Designing an antibody against a DUF1425 domain-containing protein

The target, a DUF1425 domain-containing protein from Candidatus Accumulibacter: MIVLSTLSVAAPASGLISSKVELTTSDDNVQVTDLRAVQSDRLLRVQAELTNFSPYNQQVYYRFRWLDKNGFTVWDDEPWKPMIVYGSQRQIINVSPPSLFATDFRLVLHSSRR

The starting antibody Fv, with heavy (H:) and light (L:) chains each numbered sequentially: VH: EVQLVQSGPELKKPGASVKVSCKASGYTFTDYDINWVRQAPGQGLEWMGWIDTYLDIPTYADDFKGRFVFSLDTSVSTAYLQISSLKAEDTAVYYCERDDDEDNWGQGTLVTVSS VL: DIQVTQSPSSLSASVGDRVTITCITSTDSNTPMNWYQQKPGKVPKLLISGNDNLQPGVPSRFSGSGSGTDFTLTISSLQPEDVATYYCLQDYVILDTFGQGTKVEIK

In silico complex, binder last:
Amino acid sequence: MIVLSTLSVAAPASGLISSKVELTTSDDNVQVTDLRAVQSDRLLRVQAELTNFSPYNQQVYYRFRWLDKNGFTVWDDEPWKPMIVYGSQRQIINVSPPSLFATDFRLVLHSSRR
Amino acid sequence: EVQLVQSGPELKKPGASVKVSCKASGYTFTDYDINWVRQAPGQGLEWMGWIDTYLDIPTYADDFKGRFVFSLDTSVSTAYLQISSLKAEDTAVYYCERDDDEDNWGQGTLVTVSS
Amino acid sequence: DIQVTQSPSSLSASVGDRVTITCITSTDSNTPMNWYQQKPGKVPKLLISGNDNLQPGVPSRFSGSGSGTDFTLTISSLQPEDVATYYCLQDYVILDTFGQGTKVEIK
């Protein structure tokens, strides 16, 4: 049972979760279920909640593309970061961009196919 | 139809290198990962590790960290296993297998290491 | 590291006998167990996935059960064509582990 969609409150990065998440795989058991972004003291802070809807543990890889106010890429060479999302559980990602010029982002998510 | 076709048998001397290929057809290569499995003569199956074919990121079981390298050439839908500094105990059949519930194995490649 | 202990290492039974093969894991990883059959000179064949899901074309005399750390493959009535070596495979997220194998023979 999915209990809650939380409110995403982010002045410069407002939008639906689907508009900020790029999936490399389809029909994934792990999905982004909450996404928040806040500009504080000139630094963007992003929090993403990943939920595993299967009973089985899932390996995922993620990285962020960082964008400026005009939608141009500021930073797009982050390495893929591995994460295990345990069956029926949630994981939280907290990140900030490496540049103060980043005001928007895309979360790129890849679920291992086993 | 999904097929995994492996390169032919290899006879090598200790200290040499070998590269086994596993060519996939009948599906989009980067949609499924590839496992590598070893079987020494008269012995059981050993899971060696896998490679994420979309990201090109290998993962190795502990006993296979070092001399064993998984790689890809996605332009020809092919996965590779390279073994360096071959030892006699590397003599085995090496299988590639598509990581799925549909039971897709290559035919195996016998590598024989003999002085 | 997950350790998988498969037993017995070999068995000999009569046609029609019920055969049970067991795999015990060192920890409960909350991941499925798969079962393979391998006949001499052949590639391994998947019989059961996800603890108990029988693969298409596999005879119904084969069944899998178990959870946590204890997993079982059962052949309800052994047939001559079931002479083979059987392996379990613990699917643990980023690393898999085969059991040692169980060689099944007819008396």
């Amino acid at each position: 049972m999915i209990v809650l969609s939380t409110l995403s409150v982010a002045a410069p990065a407002s939008g639906l979760i689907s508009s900020k998440v790029e999936l490399t795989t389809s029909d994934d058991n792990v999905q982004v279920t909450d996404l928040r972004a806040v500009q504080s003291d000139r630094l963007l802070r992003v929090q993403a909640e990943l939920t595993n809807f299967s009973p089985y543990n899932q390996q995922v890889y993620y990285r962020f593309r960082w964008l400026d106010k005009n939608g141009f890429t500021v930073w797009d060479d982050e390495p893929w970061k591995p994460m295990i999302v345990y069956g029926s559980q949630r994981q939280i990602i907290n990140v900030s961009p490496p540049s103060l010029f980043a005001t928007d982002f895309r979360l790129v998510l890849h679920s291992s196919r086993r | 139809e999904v097929q995994l076709v492996q390169s032919g048998p290899e006879l090598k001397k200790p200290g040499a290198s070998v590269k086994v290929s596993c060519k996939a057809s009948g599906y989009t290569f980067t949609d499924y990962d590839i496992n590598w499995v070893r079987q020494a003569p008269g012995q059981g199956l050993e899971w060696m590790g896998w490679i994420d074919t979309y990201l090109d990121i290998p993962t190795y079981a502990d006993d296979f960290k070092g001399r064993f390298v998984f790689s890809l050439d996605t332009s020809v839908s092919t996965a590779y296993l390279q073994i360096s500094s071959l030892k006699a105990e590397d003599t085995a059949v090496y299988y590639c297998e598509r990581d799925d519930d549909e039971d897709n194995w290559g035919q195996g490649t016998l590598v024989t290491v003999s002085s | 590291d997950i350790q998988v202990t498969q037993s017995p290492s070999s068995l000999s039974a009569s046609v029609g006998d019920r055969v049970t093969i067991t795999c015990i894991t060192s920890t409960d990883s909350n991941t499925p167990m798969n079962w393979y059959q391998q006949k001499p000179g052949k590639v391994p064949k998947l019989l059961i996935s996800g603890n108990d899901n029988l693969q298409p074309g596999v005879p119904s005399r084969f069944s899998g059960s178990g959870s946590g750390t204890d997993f079982t493959l059962t052949i309800s009535s052994l047939q001559p064509e079931d002479v083979a070596t059987y392996y379990c495979l613990q699917d643990y997220v980023i690393l898999d582990t085969f059991g040692q194998g169980t060689k099944v023979e007819i008396k």

All structures and binding effects here are computed, and none has been measured.

What happens when H:Leu55→Phe / L:Ser29→Gly / L:Val93→Ile are made together?

Result: Predicted affinity falls sharply, so the starting design remains the running best. Originally, H:Leu55 in CDR-H2 rests against the target's Tyr61, Trp80 and His110, the backbone of L:Ser29 in CDR-L1 hydrogen-bonds to Asn57, and L:Val93 in CDR-L3 meets Asn57, Gln59 and Ile84. The variant cannot be placed reliably on the target, and this trial alone cannot say which edit is responsible.

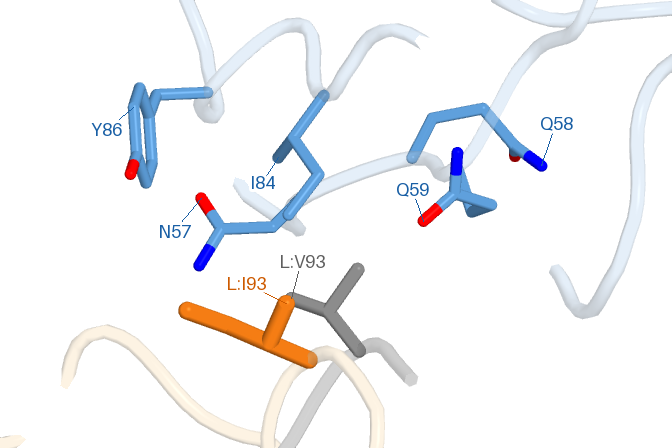
L:Val93→Ile near Asn57, Gln59 and Ile84, with the old side chain gray, the new one orange and target residues blue. The close-ups each come from a single predicted structure, whose polar contacts are dashed; the text counts only contacts that most of the models share.

What does L:Asp91→Ser do in CDR-L3?

Result: Predicted affinity holds level, and the edit is dropped. The aspartate only grazes the target's Arg114, and serine makes no lasting contact, so the negative charge seems to contribute little in this design.

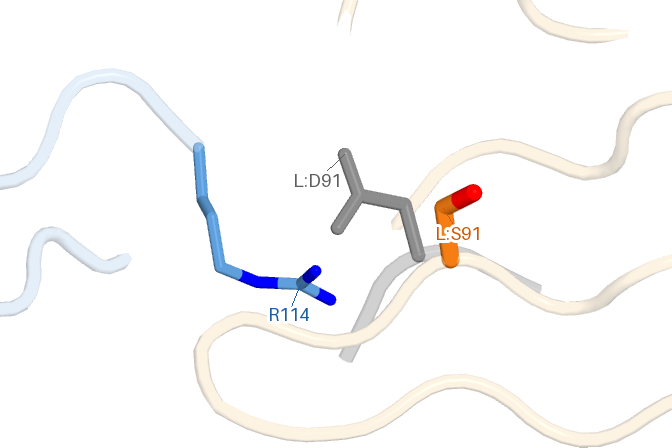
L:Asp91→Ser with the target's Arg114.

How does L:Ser29→Leu fare in CDR-L1?

Result: The modelled interface is about as good as before, so serine stays. The backbone hydrogen bond to the target's Asn57 fades to a light touch, apparently at little cost.

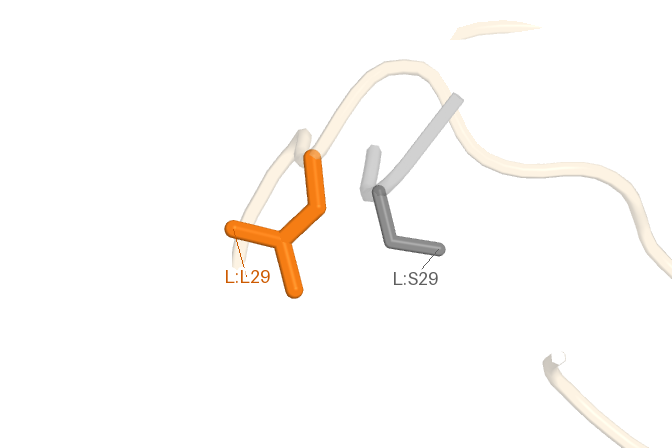
L:Ser29→Leu, with no target residue near enough to draw.

And one position along, L:Asn30→Ser?

Result: This is expected neither to help nor to hurt, and is left behind. Asparagine hydrogen-bonds to the backbone of the target's Pro55, whereas the shorter serine just brushes Pro55, Tyr56 and Asn57. That bond appears dispensable.

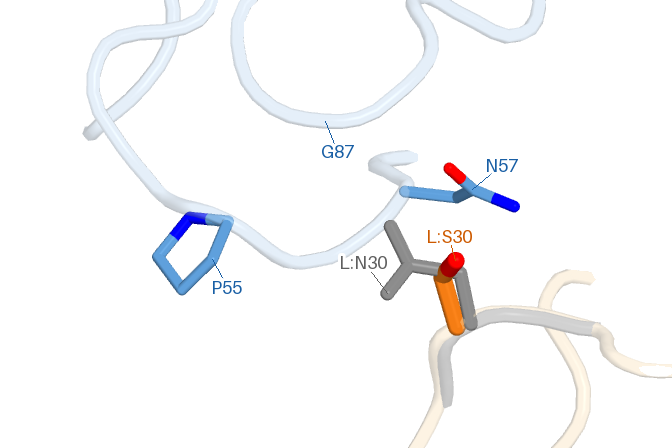
L:Asn30→Ser beside the target's Pro55, Asn57 and Gly87.

What follows from H:Tyr54→Thr in CDR-H2?

Result: Predicted affinity hardly moves, and tyrosine is retained. Its ring lies against the target's Thr24 and His110. Threonine keeps the His110 contact and hydrogen-bonds to Arg113, while H:Asp99 loses contact with Arg114. Gains and losses may cancel.

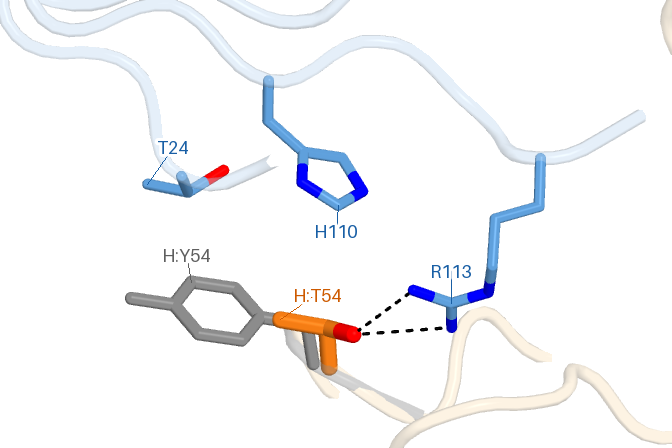
H:Tyr54→Thr with the target's Thr24, His110 and Arg113.

What about its neighbour, H:Thr53→Tyr?

Result: The modelled interface neither improves nor deteriorates, so the edit is set aside. Threonine skims the target's Arg113, while tyrosine leans on His110. H:Asp33 and H:Trp50 now engage Arg113, and H:Asp52 bonds to Ser112, but H:Asp99 leaves Arg114 and L:Ile94 leaves Gln59. Contacts shift without net benefit.

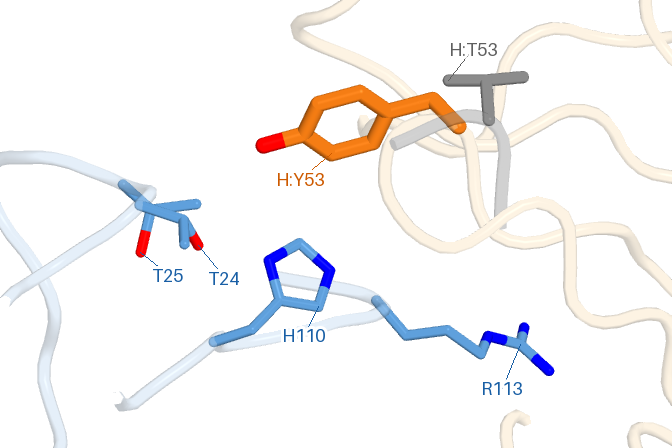
H:Thr53→Tyr near the target's Thr24, His110 and Arg113.

How does the design respond to L:Thr31→Val in CDR-L1?

Result: Predicted affinity is much the same, and threonine stays. Valine replaces a hydroxyl with a methyl, narrowing faint contact with the target's Tyr56 and Asn57 to Asn57 alone. The hydroxyl seems to matter little.

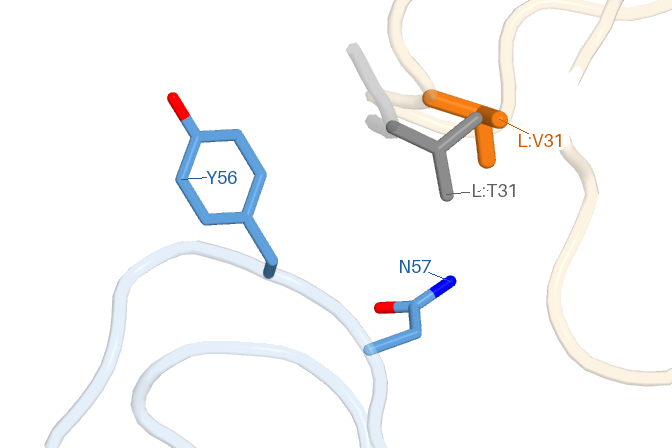
L:Thr31→Val next to the target's Tyr56 and Asn57.

What comes of L:Asp91→Val?

Result: No real change in affinity is predicted, and the edit is not kept. Like serine, valine gives up the faint contact with the target's Arg114. The backbone of L:Tyr92 bonds to that arginine, perhaps offsetting the separation of L:Val93 from Ile84.

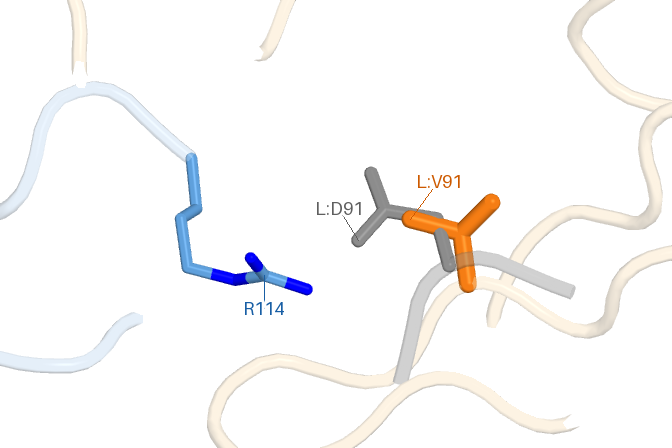
L:Asp91→Val with the target's Arg114.

What does L:Val93→Ile do by itself?

Result: Predicted affinity stays roughly where it was, so valine remains. The larger isoleucine still meets the target's Asn57 and Ile84 but loses Gln59. This edit alone therefore does not account for the first trial's outcome.

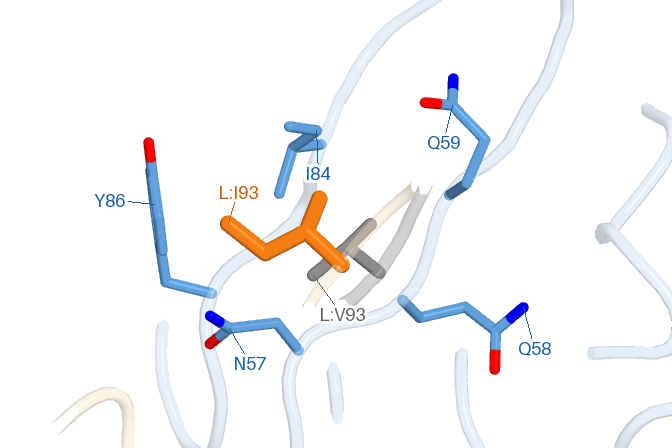
L:Val93→Ile among the target's Asn57, Gln59 and Ile84.

What is the effect of H:Leu55→Arg?

Result: The modelled interface deteriorates severely, and the edit is discarded. Leucine sits against the target's Tyr61, Trp80 and His110, but with arginine no dependable binding arrangement emerges. A long, charged side chain probably fits poorly among these rings. Phenylalanine's bulk may have caused similar trouble, though it was never tried alone.

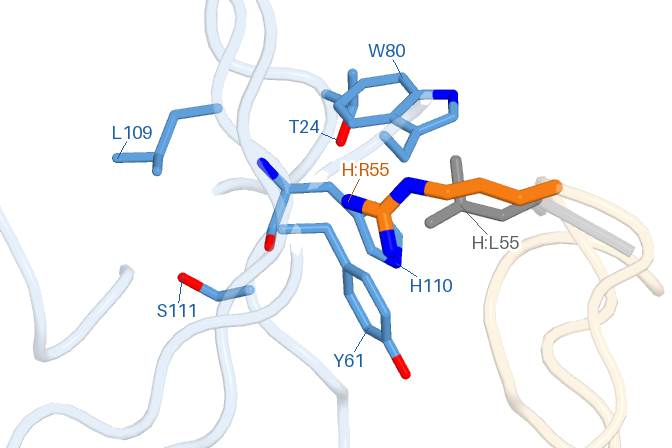
H:Leu55→Arg laid onto the earlier design's pose, near the target's Tyr61, Trp80 and His110.

And H:Leu55→Val?

Result: Predicted affinity rises greatly, making this the running best. Valine touches the same three target rings as leucine, and H:Asp52 now also rests against Tyr61. Meanwhile H:Asp99 loses its contact with Arg114, L:Asn30 its bond to Pro55, and L:Val93 its contact with Ile84. The contacts alone do not explain so large a gain. A shorter hydrophobic side chain may let CDR-H2 settle more snugly, which would also fit the result with arginine.

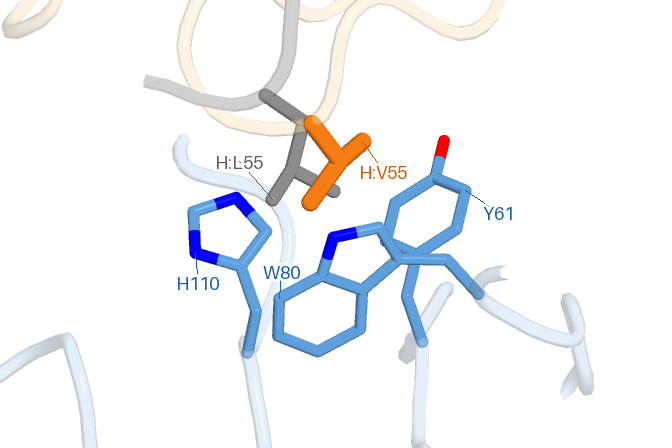
H:Leu55→Val with the target's Tyr61, Trp80 and His110.

With H:Val55 in place, what does L:Val93→Asn do?

Result: The edit is expected to help and joins the running best. Here the valine had lain against the target's Asn57 and hydrogen-bonded to Arg114 through its backbone. Asparagine only brushes both. The backbone of L:Asn30 gains a bond to Tyr56, while H:Thr53 loses one to Arg113. An amide may suit these polar surroundings, but the contacts offer no clear explanation.

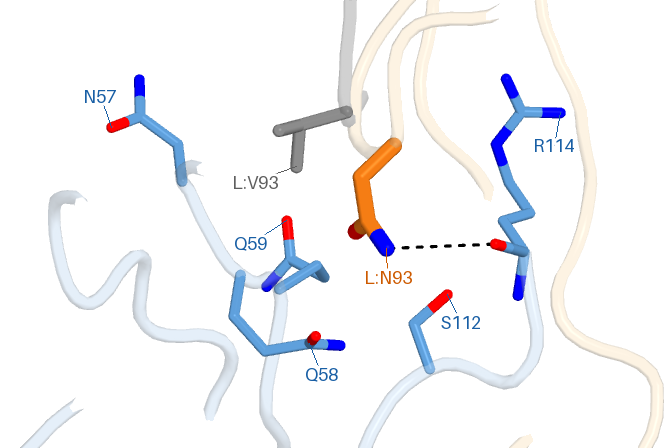
L:Val93→Asn near the target's Asn57, Gln59 and Arg114.

Where does L:Thr31→Ser lead?

Result: Predicted affinity is essentially unchanged, and threonine is kept. It now lies against the target's Tyr56, and removing its methyl leaves only glancing contact. As with valine, the position appears tolerant.

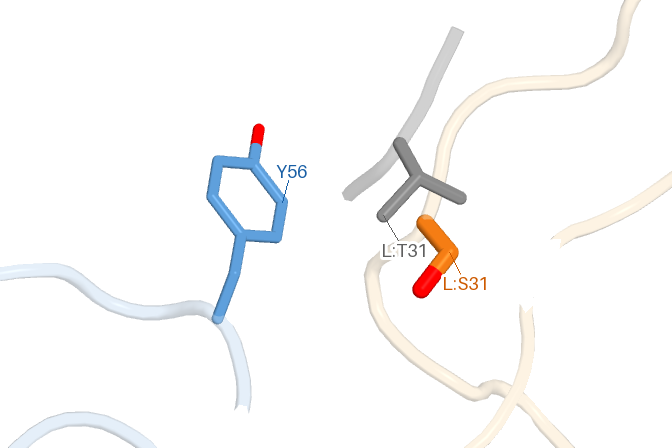
L:Thr31→Ser beside the target's Tyr56.

What happens with H:Asp52→Asn in CDR-H2?

Result: The modelled interface holds steady, so aspartate stays. Both residues rest against the target's Tyr61 and hydrogen-bond to His110, suggesting that shape and hydrogen bonding matter more here than charge.

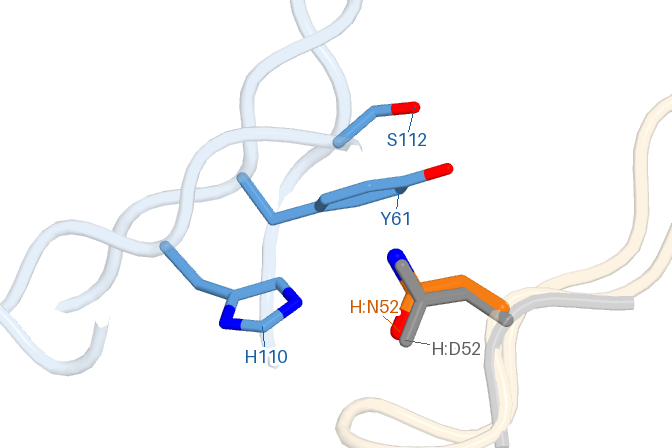
H:Asp52→Asn with the target's Tyr61, His110 and Ser112.

How does L:Asn93→Lys compare?

Result: It is expected to make little difference and is not adopted. Where asparagine grazes the target's Asn57 and Arg114, lysine reaches Tyr56 and bonds to Arg114 through its backbone. H:Asp52 also settles against His110, and H:Thr53 regains its bond to Arg113. More contacts need not mean higher predicted affinity.

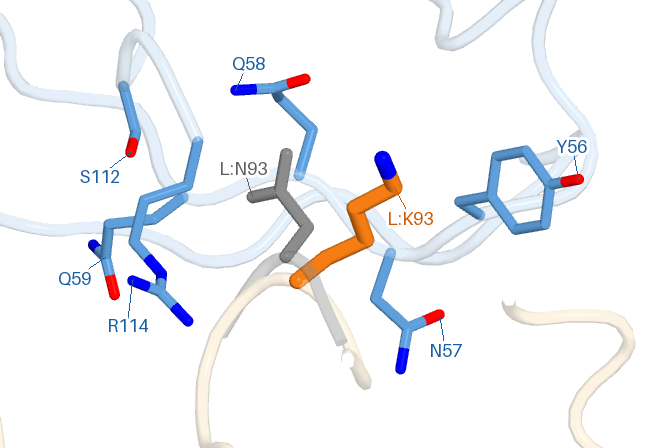
L:Asn93→Lys near the target's Tyr56, Asn57 and Arg114.

What do H:Tyr32→Phe / H:Asp99→Trp / L:Tyr92→Asp do together?

Result: The modelled interface improves, and all three edits are carried forward. Neither tyrosine had a lasting target contact; now H:Phe32 in CDR-H1 skims Arg113 and L:Asp92 in CDR-L3 skims Asn57. In CDR-H3, H:Asp99 had formed a salt bridge with Arg114 in the running best, whereas tryptophan only grazes it. L:Asn30 loses its bond to Tyr56, but H:Asp33 now lies against Arg113 and hydrogen-bonds to its backbone through both side chain and backbone. That grip may explain the gain, though no single edit can be credited.

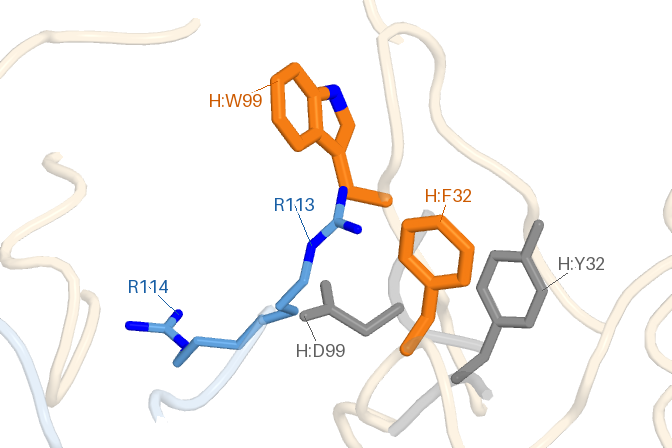
H:Asp99→Trp / H:Tyr32→Phe with the target's Arg113 and Arg114.

This design is the best overall, with a confidently modelled interface and predicted affinity far above the start. It carries H:Tyr32→Phe / H:Leu55→Val / H:Asp99→Trp / L:Tyr92→Asp / L:Val93→Asn.

Its sequence: VH: EVQLVQSGPELKKPGASVKVSCKASGYTFTDFDINWVRQAPGQGLEWMGWIDTYVDIPTYADDFKGRFVFSLDTSVSTAYLQISSLKAEDTAVYYCERWDDEDNWGQGTLVTVSS VL: DIQVTQSPSSLSASVGDRVTITCITSTDSNTPMNWYQQKPGKVPKLLISGNDNLQPGVPSRFSGSGSGTDFTLTISSLQPEDVATYYCLQDDNILDTFGQGTKVEIK

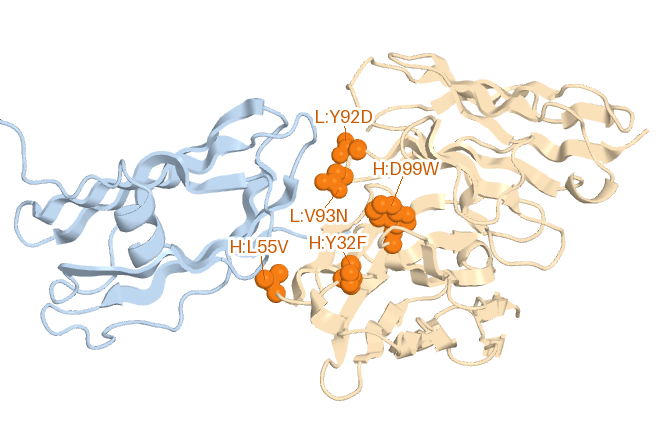
The final complex, with the target pale blue, the binder pale orange and side chains that differ from the start as orange spheres.

Against the target's aromatic patch of Tyr61, Trp80 and His110, the predictions favor a compact hydrophobic residue, valine, at H:55. Around it, H:Tyr54 covers Thr24, Trp80 and His110, H:Ile57 meets Tyr61, and H:52 takes aspartate or asparagine to hydrogen-bond with His110.

At the target's Arg113 and Arg114, the favored model uses acidic side chains: H:Asp33 bonds to their backbone, while L:Asp91 and L:Asp96 form salt bridges with Arg114, although L:Asp91 was replaceable in the starting design. H:Trp50 lies across Gln59, Ser112 and Arg114. Along the target's Tyr56 to Gln59, L:Pro32 and L:Ile94 supply nonpolar contact, and the predictions favor a polar residue at L:93, with asparagine and lysine about equal.

Substitutions at L:29 to L:31 bring no predicted gain on their own. The clearest things to avoid are arginine at H:55 and, with less certainty, a bulky ring there.